Side-chain replacements in a minibinder for a Comamonas acetyltransferase

The starting design is a helical minibinder of 81 residues that rests its second and third helices against a GNAT family N-acetyltransferase from Comamonas. All structures and binding changes described here come from computation, not from laboratory measurement.

Target: MHVRSYRSGDEIALWQVFHGAVHQLAVNHYSQAQLDAWAPQHPDWMEWRQRIQALKPFVAVCANDLPMGYADLQTNGYIDHFFVAPQYARQGVGRLLLAHIELAARQNGLPELTADVSLNAQAFFAHFGFELQRRQTPVVRGIALSNARMRKTL

Starting design: MKYTSEELRKMYEEFVEKYIKKRGLDEDDPEIKWNLDMFLSFHDMAESFKKQGKDEDVEKVERFMANRLRELKAAVKRKQQ

Co-folded model of the target and the binder:
């Protein structure tokens, strides 16, 4: 298991990771309507490809280059996406991705990491040293999706 | 053996009818529901690429569809014990 940069062609596999993480790992924290607003069954494929191309995430892969999880780091220290495929949950994929992100952030002289963290992921981020900044309730596709801004000083 | 998206959709519908609906297996089980929904999502994606004439993208998505159908069958088998 190792981390590599995103490359063109990963987009379908990453949709599968994202959608599975939302609908299988967040199911006990959000209603079905909230999950569907977050990760729709029938996305705009062009929009998804363009989003992933813009995010340029790090991708955790197994020996066969199969994506196990992915996460990005924006130039201002914001983490927009952080998702682990359900079948690889609790196998150290999240820890590996976050360690890679922290190394990249330090190498670029970033003073902190921030993320808007879903209810189901807040314990993970807290365990790795992120602190709650504020609770918030953004609206996604007309549905309120409570989350929290969390921050880690580097 | 490679199958088209139409052939895979037919296999999917036959499997759902025979093993999920007639046997009363729980379509709301998160793993089963996810495989059911992801197959249909990929079918829709394949239809979009066909309209655009993107044959290589269609073939790539058909492999994802086949994998979702295979994983759906495996999930149903495990949950039936």
């Amino acid at each position: 298991m190792h981390v590599r940069s995103y490359r063109s062609g990963d987009e379908i596999a990453l949709w599968q990771v994202f959608h599975g993480a939302v609908h299988q790992l967040a199911v006990n924290h959000y209603s079905q309507a909230q999950l569907d607003a977050w990760a729709p069954q029938h996305p705009d494929w062009m929009e998804w490809r363009q989003r992933i191309q813009a995010l340029k995430p790090f991708v955790a892969v197994c020996a066969n280059d199969l994506p196990m999880g992915y996460a990005d780091l924006q130039t201002n220290g914001y983490i927009d996406h952080f998702f682990v495929a359900p079948q690889y949950a609790r196998q150290g994929v999240g820890r590996l991705l976050l360690a890679h992100i922290e190394l990249a952030a330090r190498q670029n002289g970033l003073p902190e990491l921030t993320a808007d963290v879903s209810l189901n992921a807040q314990a993970f981020f807290a365990h790795f040293g992120f602190e709650l900044q504020r609770r918030q309730t953004p609206v996604v596709r007309g549905i309120a999706l409570s989350n929290a801004r969390m921050r880690k000083t580097l | 053996m490679k199958y088209t998206s139409e052939e895979l959709r037919k296999m999917y519908e036959e499997f759902v009818e025979k093993y999920i609906k007639k046997r009363g297996l729980d379509e709301d089980d998160p793993e089963i529901k996810w495989n059911l929904d992801m197959f249909l999502s990929f079918h829709d994606m394949a239809e979009s690429f066909k309209k655009q004439g993107k044959d290589e993208d269609v073939e790539k998505v058909e492999r994802f569809m086949a994998n979702r159908l295979r994983e759906l069958k495996a999930a149903v088998k495990r949950k039936q014990q």

Along binder helix 2, Trp34 lies against target Gln16, His19, Gly20 and Gln24 and hydrogen-bonds to that histidine. Binder Asp37 and Ser41 hydrogen-bond to target Gln41, in a loop. Binder Met38 meets target Trp15 and His19, Phe42 meets target Ile12 and Gln16, and Met45 and Phe49 reach target Trp45. From helix 3, Lys60 and Phe64 touch target Ile12, while Arg68 hydrogen-bonds to target Gln16.

Each design is made from the best one so far, called the reference, and compared with it. The starting design is the first reference.

1. Q: Would the design with L36I and F49Y be expected to bind less well than the reference? A: Yes, much weaker binding is predicted. In helix 2, Leu36 has no lasting target contact, while Phe49 rests on target Trp45. The replacements move a branch point and add a hydroxyl, but no reliable pose emerges to show which matters.

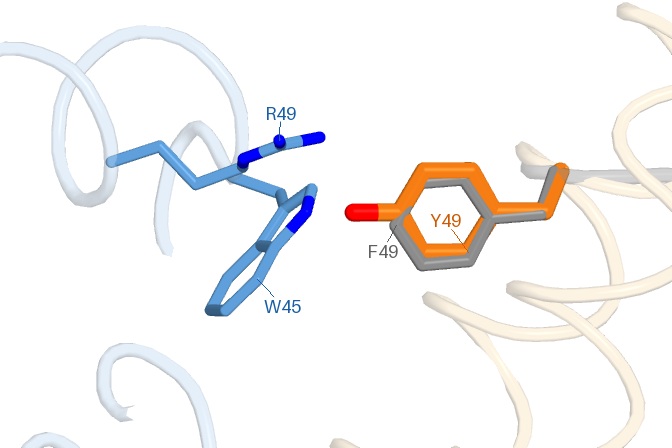
F49Y laid onto the reference pose, with the old side chain gray, the new one orange and target Trp45 and Arg49 blue. The close-ups each come from a single predicted structure, whose polar contacts are dashed; the text goes by what most predictions agree on, which may be fewer bonds.

2. Q: What do M38R and F49H do to the interaction with the target? A: They are predicted to loosen it greatly. Binder Met38 lies against target Trp15 and His19, and Phe49 against target Trp45. A charge and a more polar ring may suit these aromatic surfaces poorly, although the design cannot be placed with confidence.

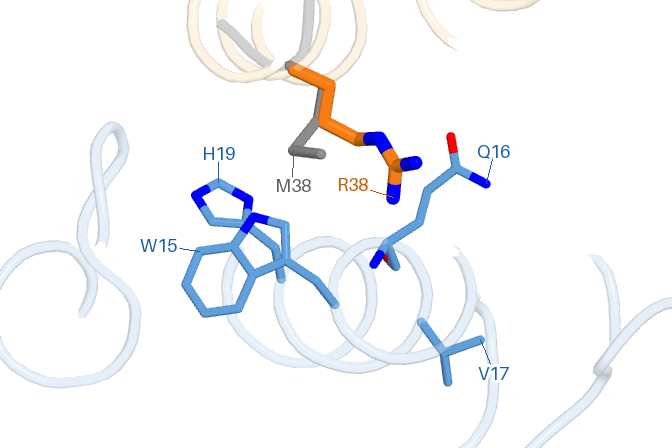
M38R overlaid on the reference pose, near target Trp15, Gln16 and His19.

3. Q: Assuming a design with F49L and K60H were built, would it beat the reference at binding? A: Probably not; it is expected to fall far short. Leucine removes the ring facing target Trp45. Histidine may lack the reach that lets binder Lys60 touch target Ile12 and hydrogen-bond to the backbone of target Gly9. The new binding arrangement is uncertain.

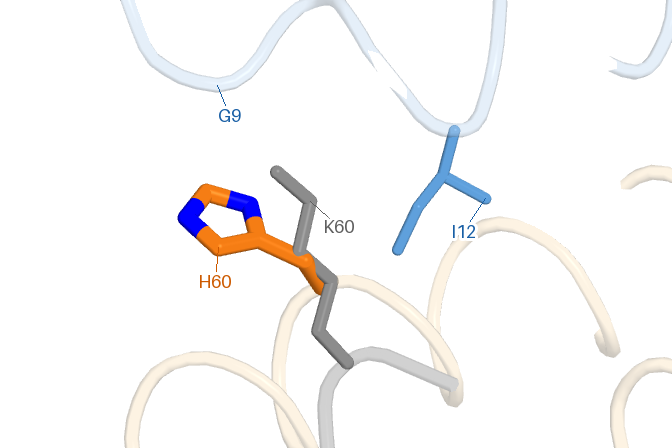
K60H beside target Gly9 and Ile12.

4. Q: May I ask whether F49M with R68T is bad news for binding? A: Yes, the prediction is very bad news. Methionine puts a flexible chain where a ring meets target Trp45, and threonine is probably too short to keep the hydrogen bond from binder Arg68 to target Gln16. There is no dependable pose to confirm either explanation.

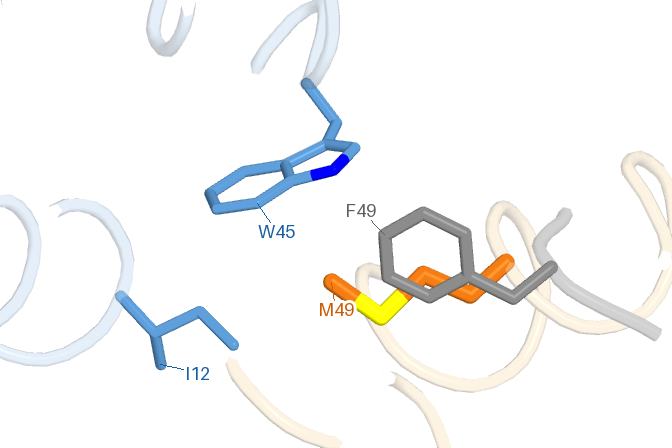
F49M with target Ile12 and Trp45.

5. Q: Is binding enhanced by W34Y with S41A? A: No, predicted binding is sharply diminished. Tyrosine offers less surface than binder Trp34 to the target helix around His19, and alanine lacks the hydroxyl that bonds to the backbone of target Gln41. Either loss could explain why the design finds no convincing placement.

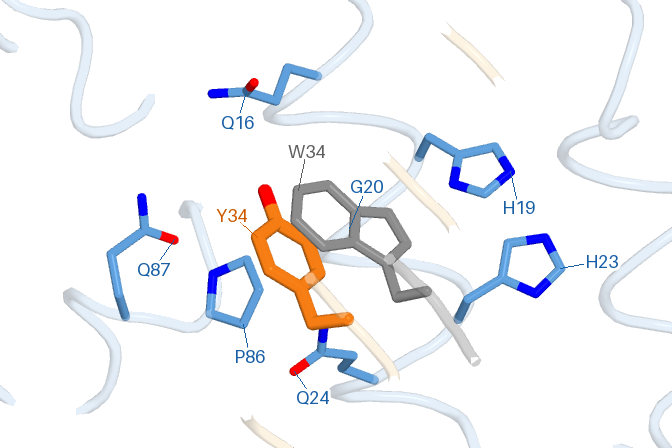
W34Y among target Gln16, His19, Gly20, His23 and Gln24.

6. Q: Would weaker binding be expected with W34L and R68L? A: Yes, far weaker binding is predicted. Binder Trp34 and Arg68 hydrogen-bond to target His19 and Gln16 respectively, which leucine side chains cannot do. The pose is unresolved, but hydrophobicity alone seems insufficient at one or both positions.

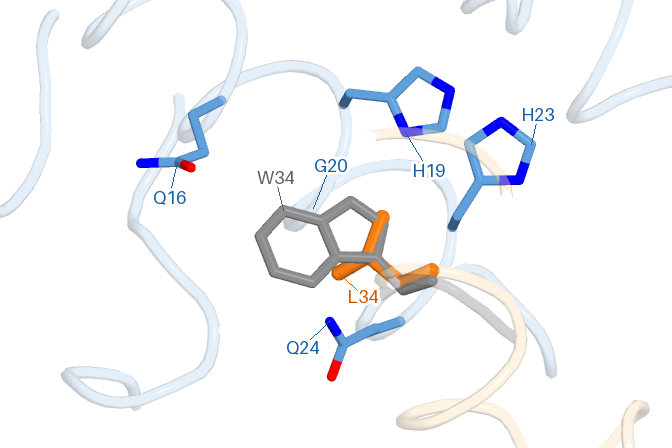
W34L laid onto the reference pose, facing target Gln16, His19, Gly20 and Gln24.

7. Q: What do D37S and S48F do to the interaction? A: They are predicted to tighten it greatly. Binder Ser48, in helix 2, has no steady partner, whereas Phe48 settles against target Trp45 and Met46. Ser37 keeps the backbone hydrogen bond to target Gln41 and also bonds through its side chain. Elsewhere, binder Lys33 and Ser41 gain hydrogen bonds to target Gln32 and Trp15 respectively, and Phe42 shifts from target Ile12 to Trp15. Newly buried hydrophobic surface plausibly helps, though neither replacement is tested alone. Both carry forward in the new reference.

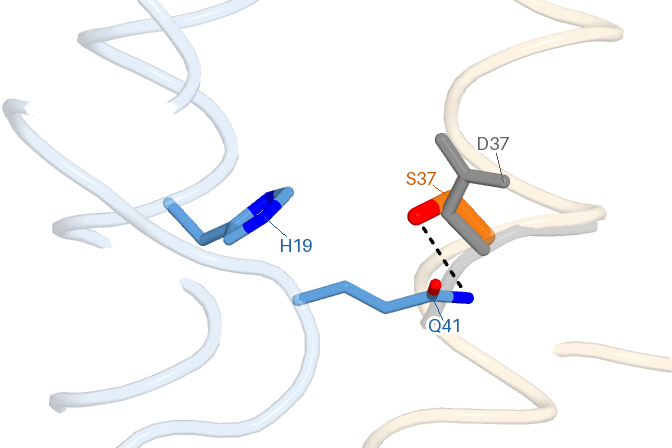
D37S near target His19 and Gln41.

8. Q: If built, would a design with M38E and F64W outdo the reference? A: Probably not; its predicted binding falls far short. Binder Met38 sits against target Trp15, Gln16 and His19, where burying a carboxylate could be costly. Phe64 fits against target Ile12, Ala13 and Gln16, where tryptophan might be too bulky. No trustworthy pose is available to check.

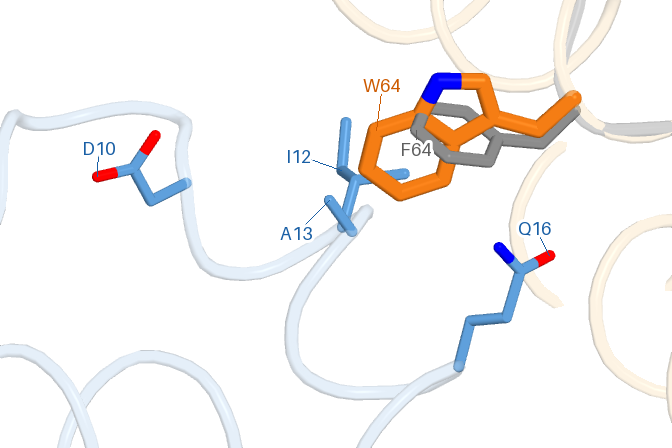
F64W overlaid on the reference pose, by target Ile12, Ala13 and Gln16.

9. Q: Is W34F with S41A bad news for binding, if I may ask? A: Yes, computed binding is much worse. Binder Phe34 still touches target Gly20 and Gln24 but loses target Gln16 and His19, including the hydrogen bond. Ala41 touches target Trp15 but gives up the serine's hydrogen bonds to it and to target Gln41. Binder Asp44 also loses its bond to target Trp45. This polar network appears to matter.

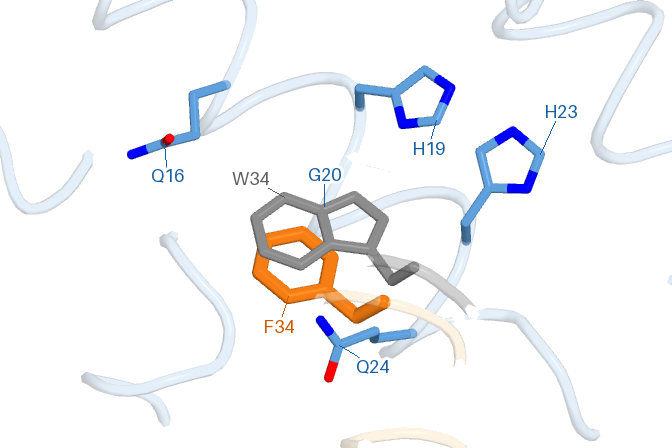
W34F opposite target Gln16, His19, Gly20 and Gln24.

10. Q: Do W34Y and F42L enhance binding? A: No, modelled binding is greatly diminished. Binder Tyr34 stays on the same target helix but hydrogen-bonds to the backbone of Gln16 instead of to His19. Leu42 retains target Gln16 and loses target Trp15. The smaller side chains may fill this surface less well.

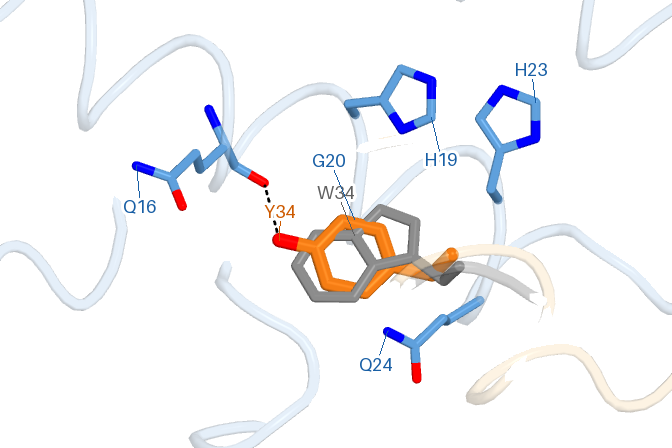
W34Y alongside target Gln16, His19, Gly20 and Gln24.

11. Q: Is poorer binding to be expected from F48V and F64M? A: Yes, much poorer binding is predicted. Binder Val48 loses the hold on target Trp45 and Met46, while Met64 still meets target Ile12, Ala13 and Gln16. A new salt bridge from binder Asp57 to target Arg49 apparently cannot compensate. The contacts point toward position 48, but losing the ring at 64 may also hurt.

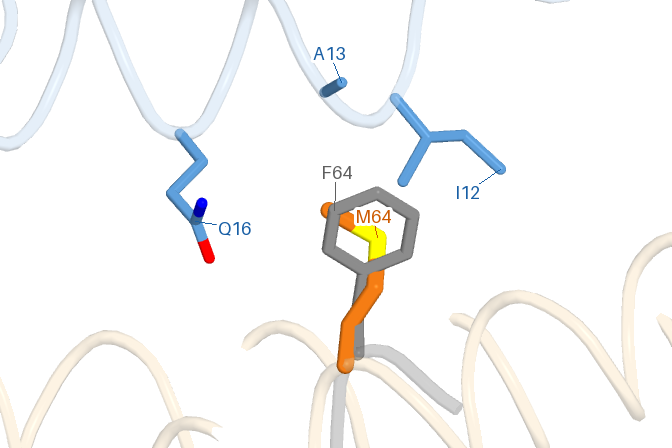
F64M against target Ile12, Ala13 and Gln16.

12. Q: What happens to the interaction with M38N and F42S? A: It is predicted to loosen severely. Binder Met38 and Phe42 both cover target Trp15 and Gln16 from the middle of helix 2. Short polar replacements probably leave this patch uncovered, and no credible pose results.

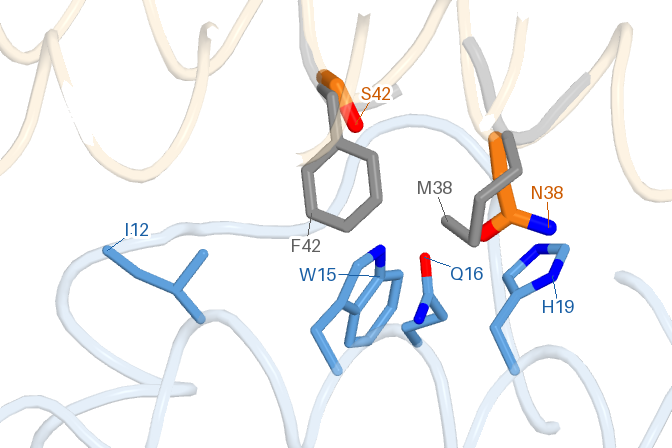
M38N and F42S laid onto the reference pose, with target Ile12, Trp15, Gln16 and His19.

13. Q: Supposing a design with S37E and M45L were made, would it beat the reference? A: Probably not; it is expected to trail by a wide margin. Binder Glu37 keeps the backbone hydrogen bond to target Gln41 but not the side-chain one. Leu45 retains target Ile12 and Trp45 but loses target Trp15, as do binder Ser41 and Phe42. Unbranched methionine may reach into this space better than leucine.

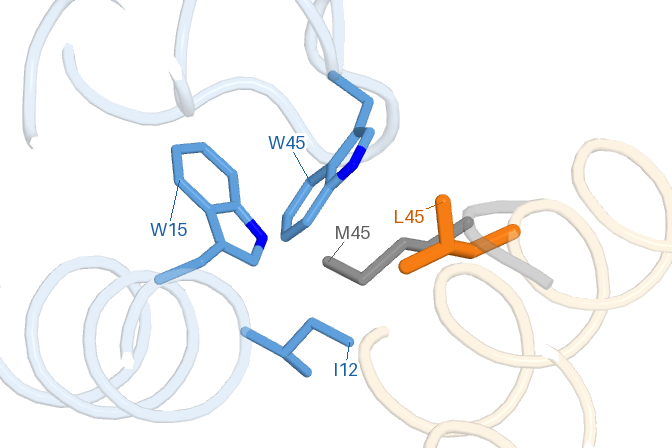
M45L amid target Ile12, Trp15 and Trp45.

14. Q: Might I ask whether S37D with F49Y is bad news for binding? A: No, it is good news: predicted binding improves. Binder Asp37 returns, touching target Gln41 and keeping the backbone hydrogen bond. Tyr49 stays on target Ile12 but drops the phenylalanine's contact with target Arg49. Some other contacts also lapse, so the contacts do not explain the gain. F49Y also appears in design 1, suggesting that its effect depends on context or that L36I is the problem there. This design becomes the reference.

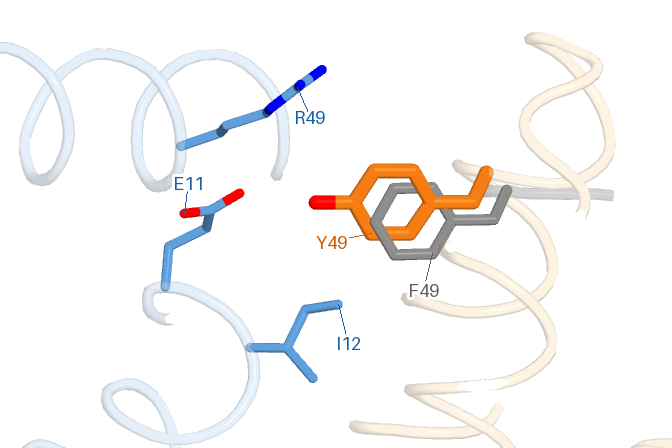
F49Y near target Glu11, Ile12 and Arg49.

15. Q: Is binding enhanced by R9K and V61A? A: No, it is predicted to be much diminished. Binder position 9, in helix 1, makes no persistent target contact with either residue. In helix 3, Val61 presses on target Ile12, which alanine only grazes. That lost packing is the likelier cause, though an indirect effect of R9K remains possible.

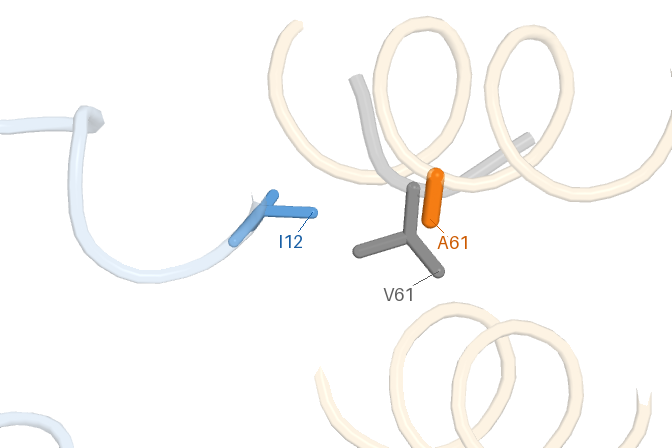
V61A next to target Ile12.

16. Q: Would the design with M38Q and M45V be expected to bind less well? A: Yes, a large drop is predicted. Glutamine adds polarity where binder Met38 meets target Gln16 and His19. Valine, short and less suited to helices, probably cannot span target Ile12, Trp15 and Trp45 as Met45 does. The design's placement is too uncertain to read.

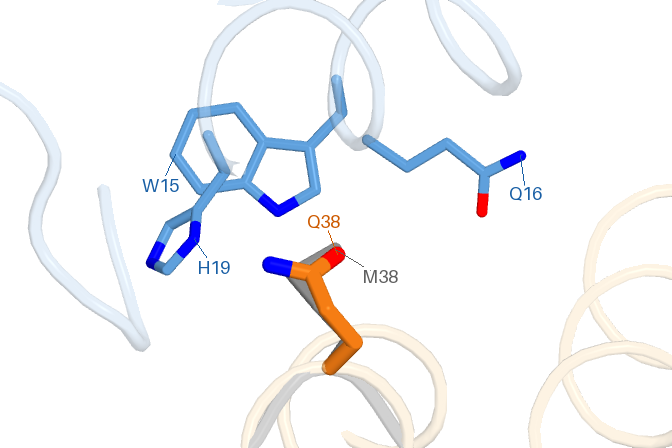
M38Q superimposed on the reference pose, by target Trp15, Gln16 and His19.

17. Q: How do M38L and D44S affect the interaction? A: They loosen it greatly in the prediction. Binder Leu38 preserves contact with target Gln16 and His19. Ser44, also in helix 2, still bonds to target Trp45 and touches target His42, but lacks the aspartate's hydrogen bond to that histidine. Binder Asp37 and Ser41 also lose contacts with target Gln41. A poorer fit to this loop may outweigh new contacts with target Val27 and Gln32.

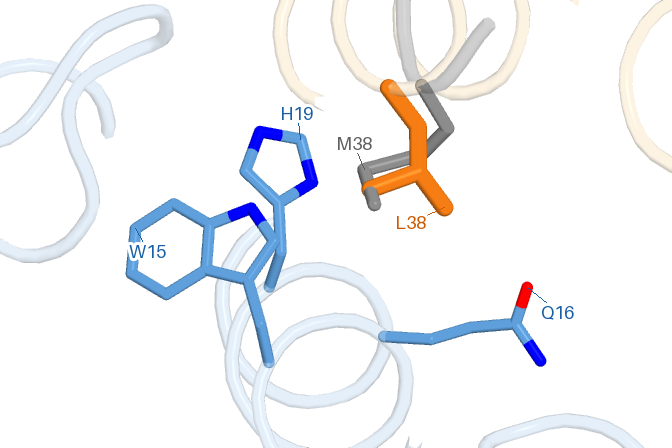
M38L with target Trp15, Gln16 and His19.

18. Q: Were it built, would a design with F42N and M45V surpass the reference? A: Probably not; computed binding falls far below it. Binder Phe42 and Met45 both lean on target Trp15 from neighbouring helical turns. Shrinking both likely strips away hydrophobic cover, although no reliable complex emerges to show this.

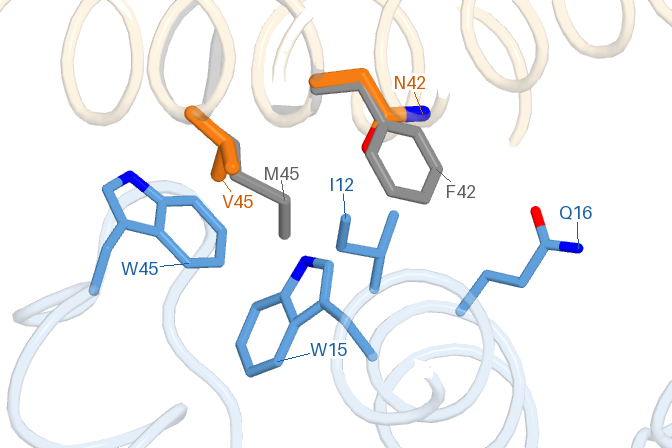
M45V and F42N overlaid on the reference pose, among target Ile12, Trp15, Gln16 and Trp45.

19. Q: If you don't mind my asking, are M45V and Y49G bad news for binding? A: Yes, predicted binding is far worse. Binder Met45 and Tyr49 both touch target Ile12. The replacements remove much of that bulk, and glycine may also destabilize helix 2. Where the design would sit is unclear.

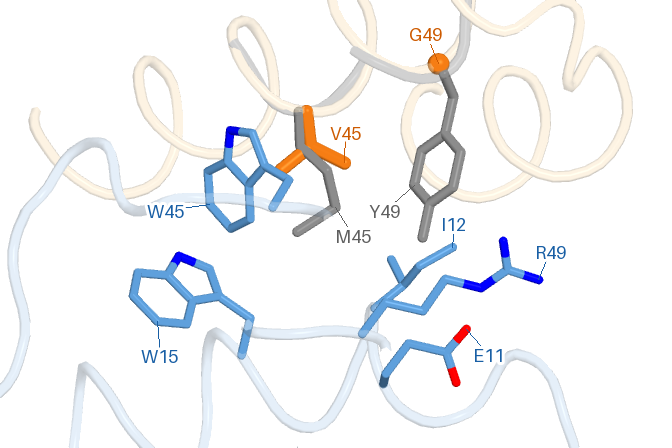
M45V and Y49G laid onto the reference pose, near target Ile12, Trp15, Trp45 and Arg49.

Design 14 is the best overall and is predicted to bind far better than the start, with a confidently modelled interface. Because position 37 returns to aspartate, its net replacements are S48F and F49Y.

Final design: MKYTSEELRKMYEEFVEKYIKKRGLDEDDPEIKWNLDMFLSFHDMAEFYKKQGKDEDVEKVERFMANRLRELKAAVKRKQQ

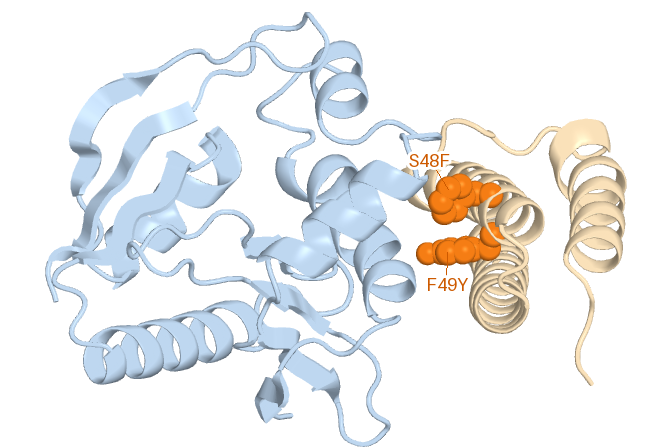
The final complex, with the target pale blue, the binder pale orange and the side chains that differ from the start as orange spheres.

The predictions favor a binder whose helix 2 covers target Ile12, Trp15, Gln16 and Trp45 with large, mostly nonpolar side chains: flexible methionines at 38 and 45, and aromatic rings at 42, 48 and 49. Binder Phe48 extends this cover to target Met46, while Val61 and Phe64 close over target Ile12 from helix 3.

They also favor keeping the surrounding hydrogen bonds: binder Trp34 to target His19, the Asp37 backbone to target Gln41, the small Ser41 hydroxyl to target Trp15 and Gln41, Asp44 to target His42 and Trp45, and the long Arg68 to target Gln16.

They disfavor smaller residues at binder position 34, polar or charged ones at 38 and 42, branched ones at 45, and reduced bulk at 48 or 61. Since replacements always come in pairs, these preferences are inferences, best supported where several designs agree, as at positions 34, 38, 42 and 45.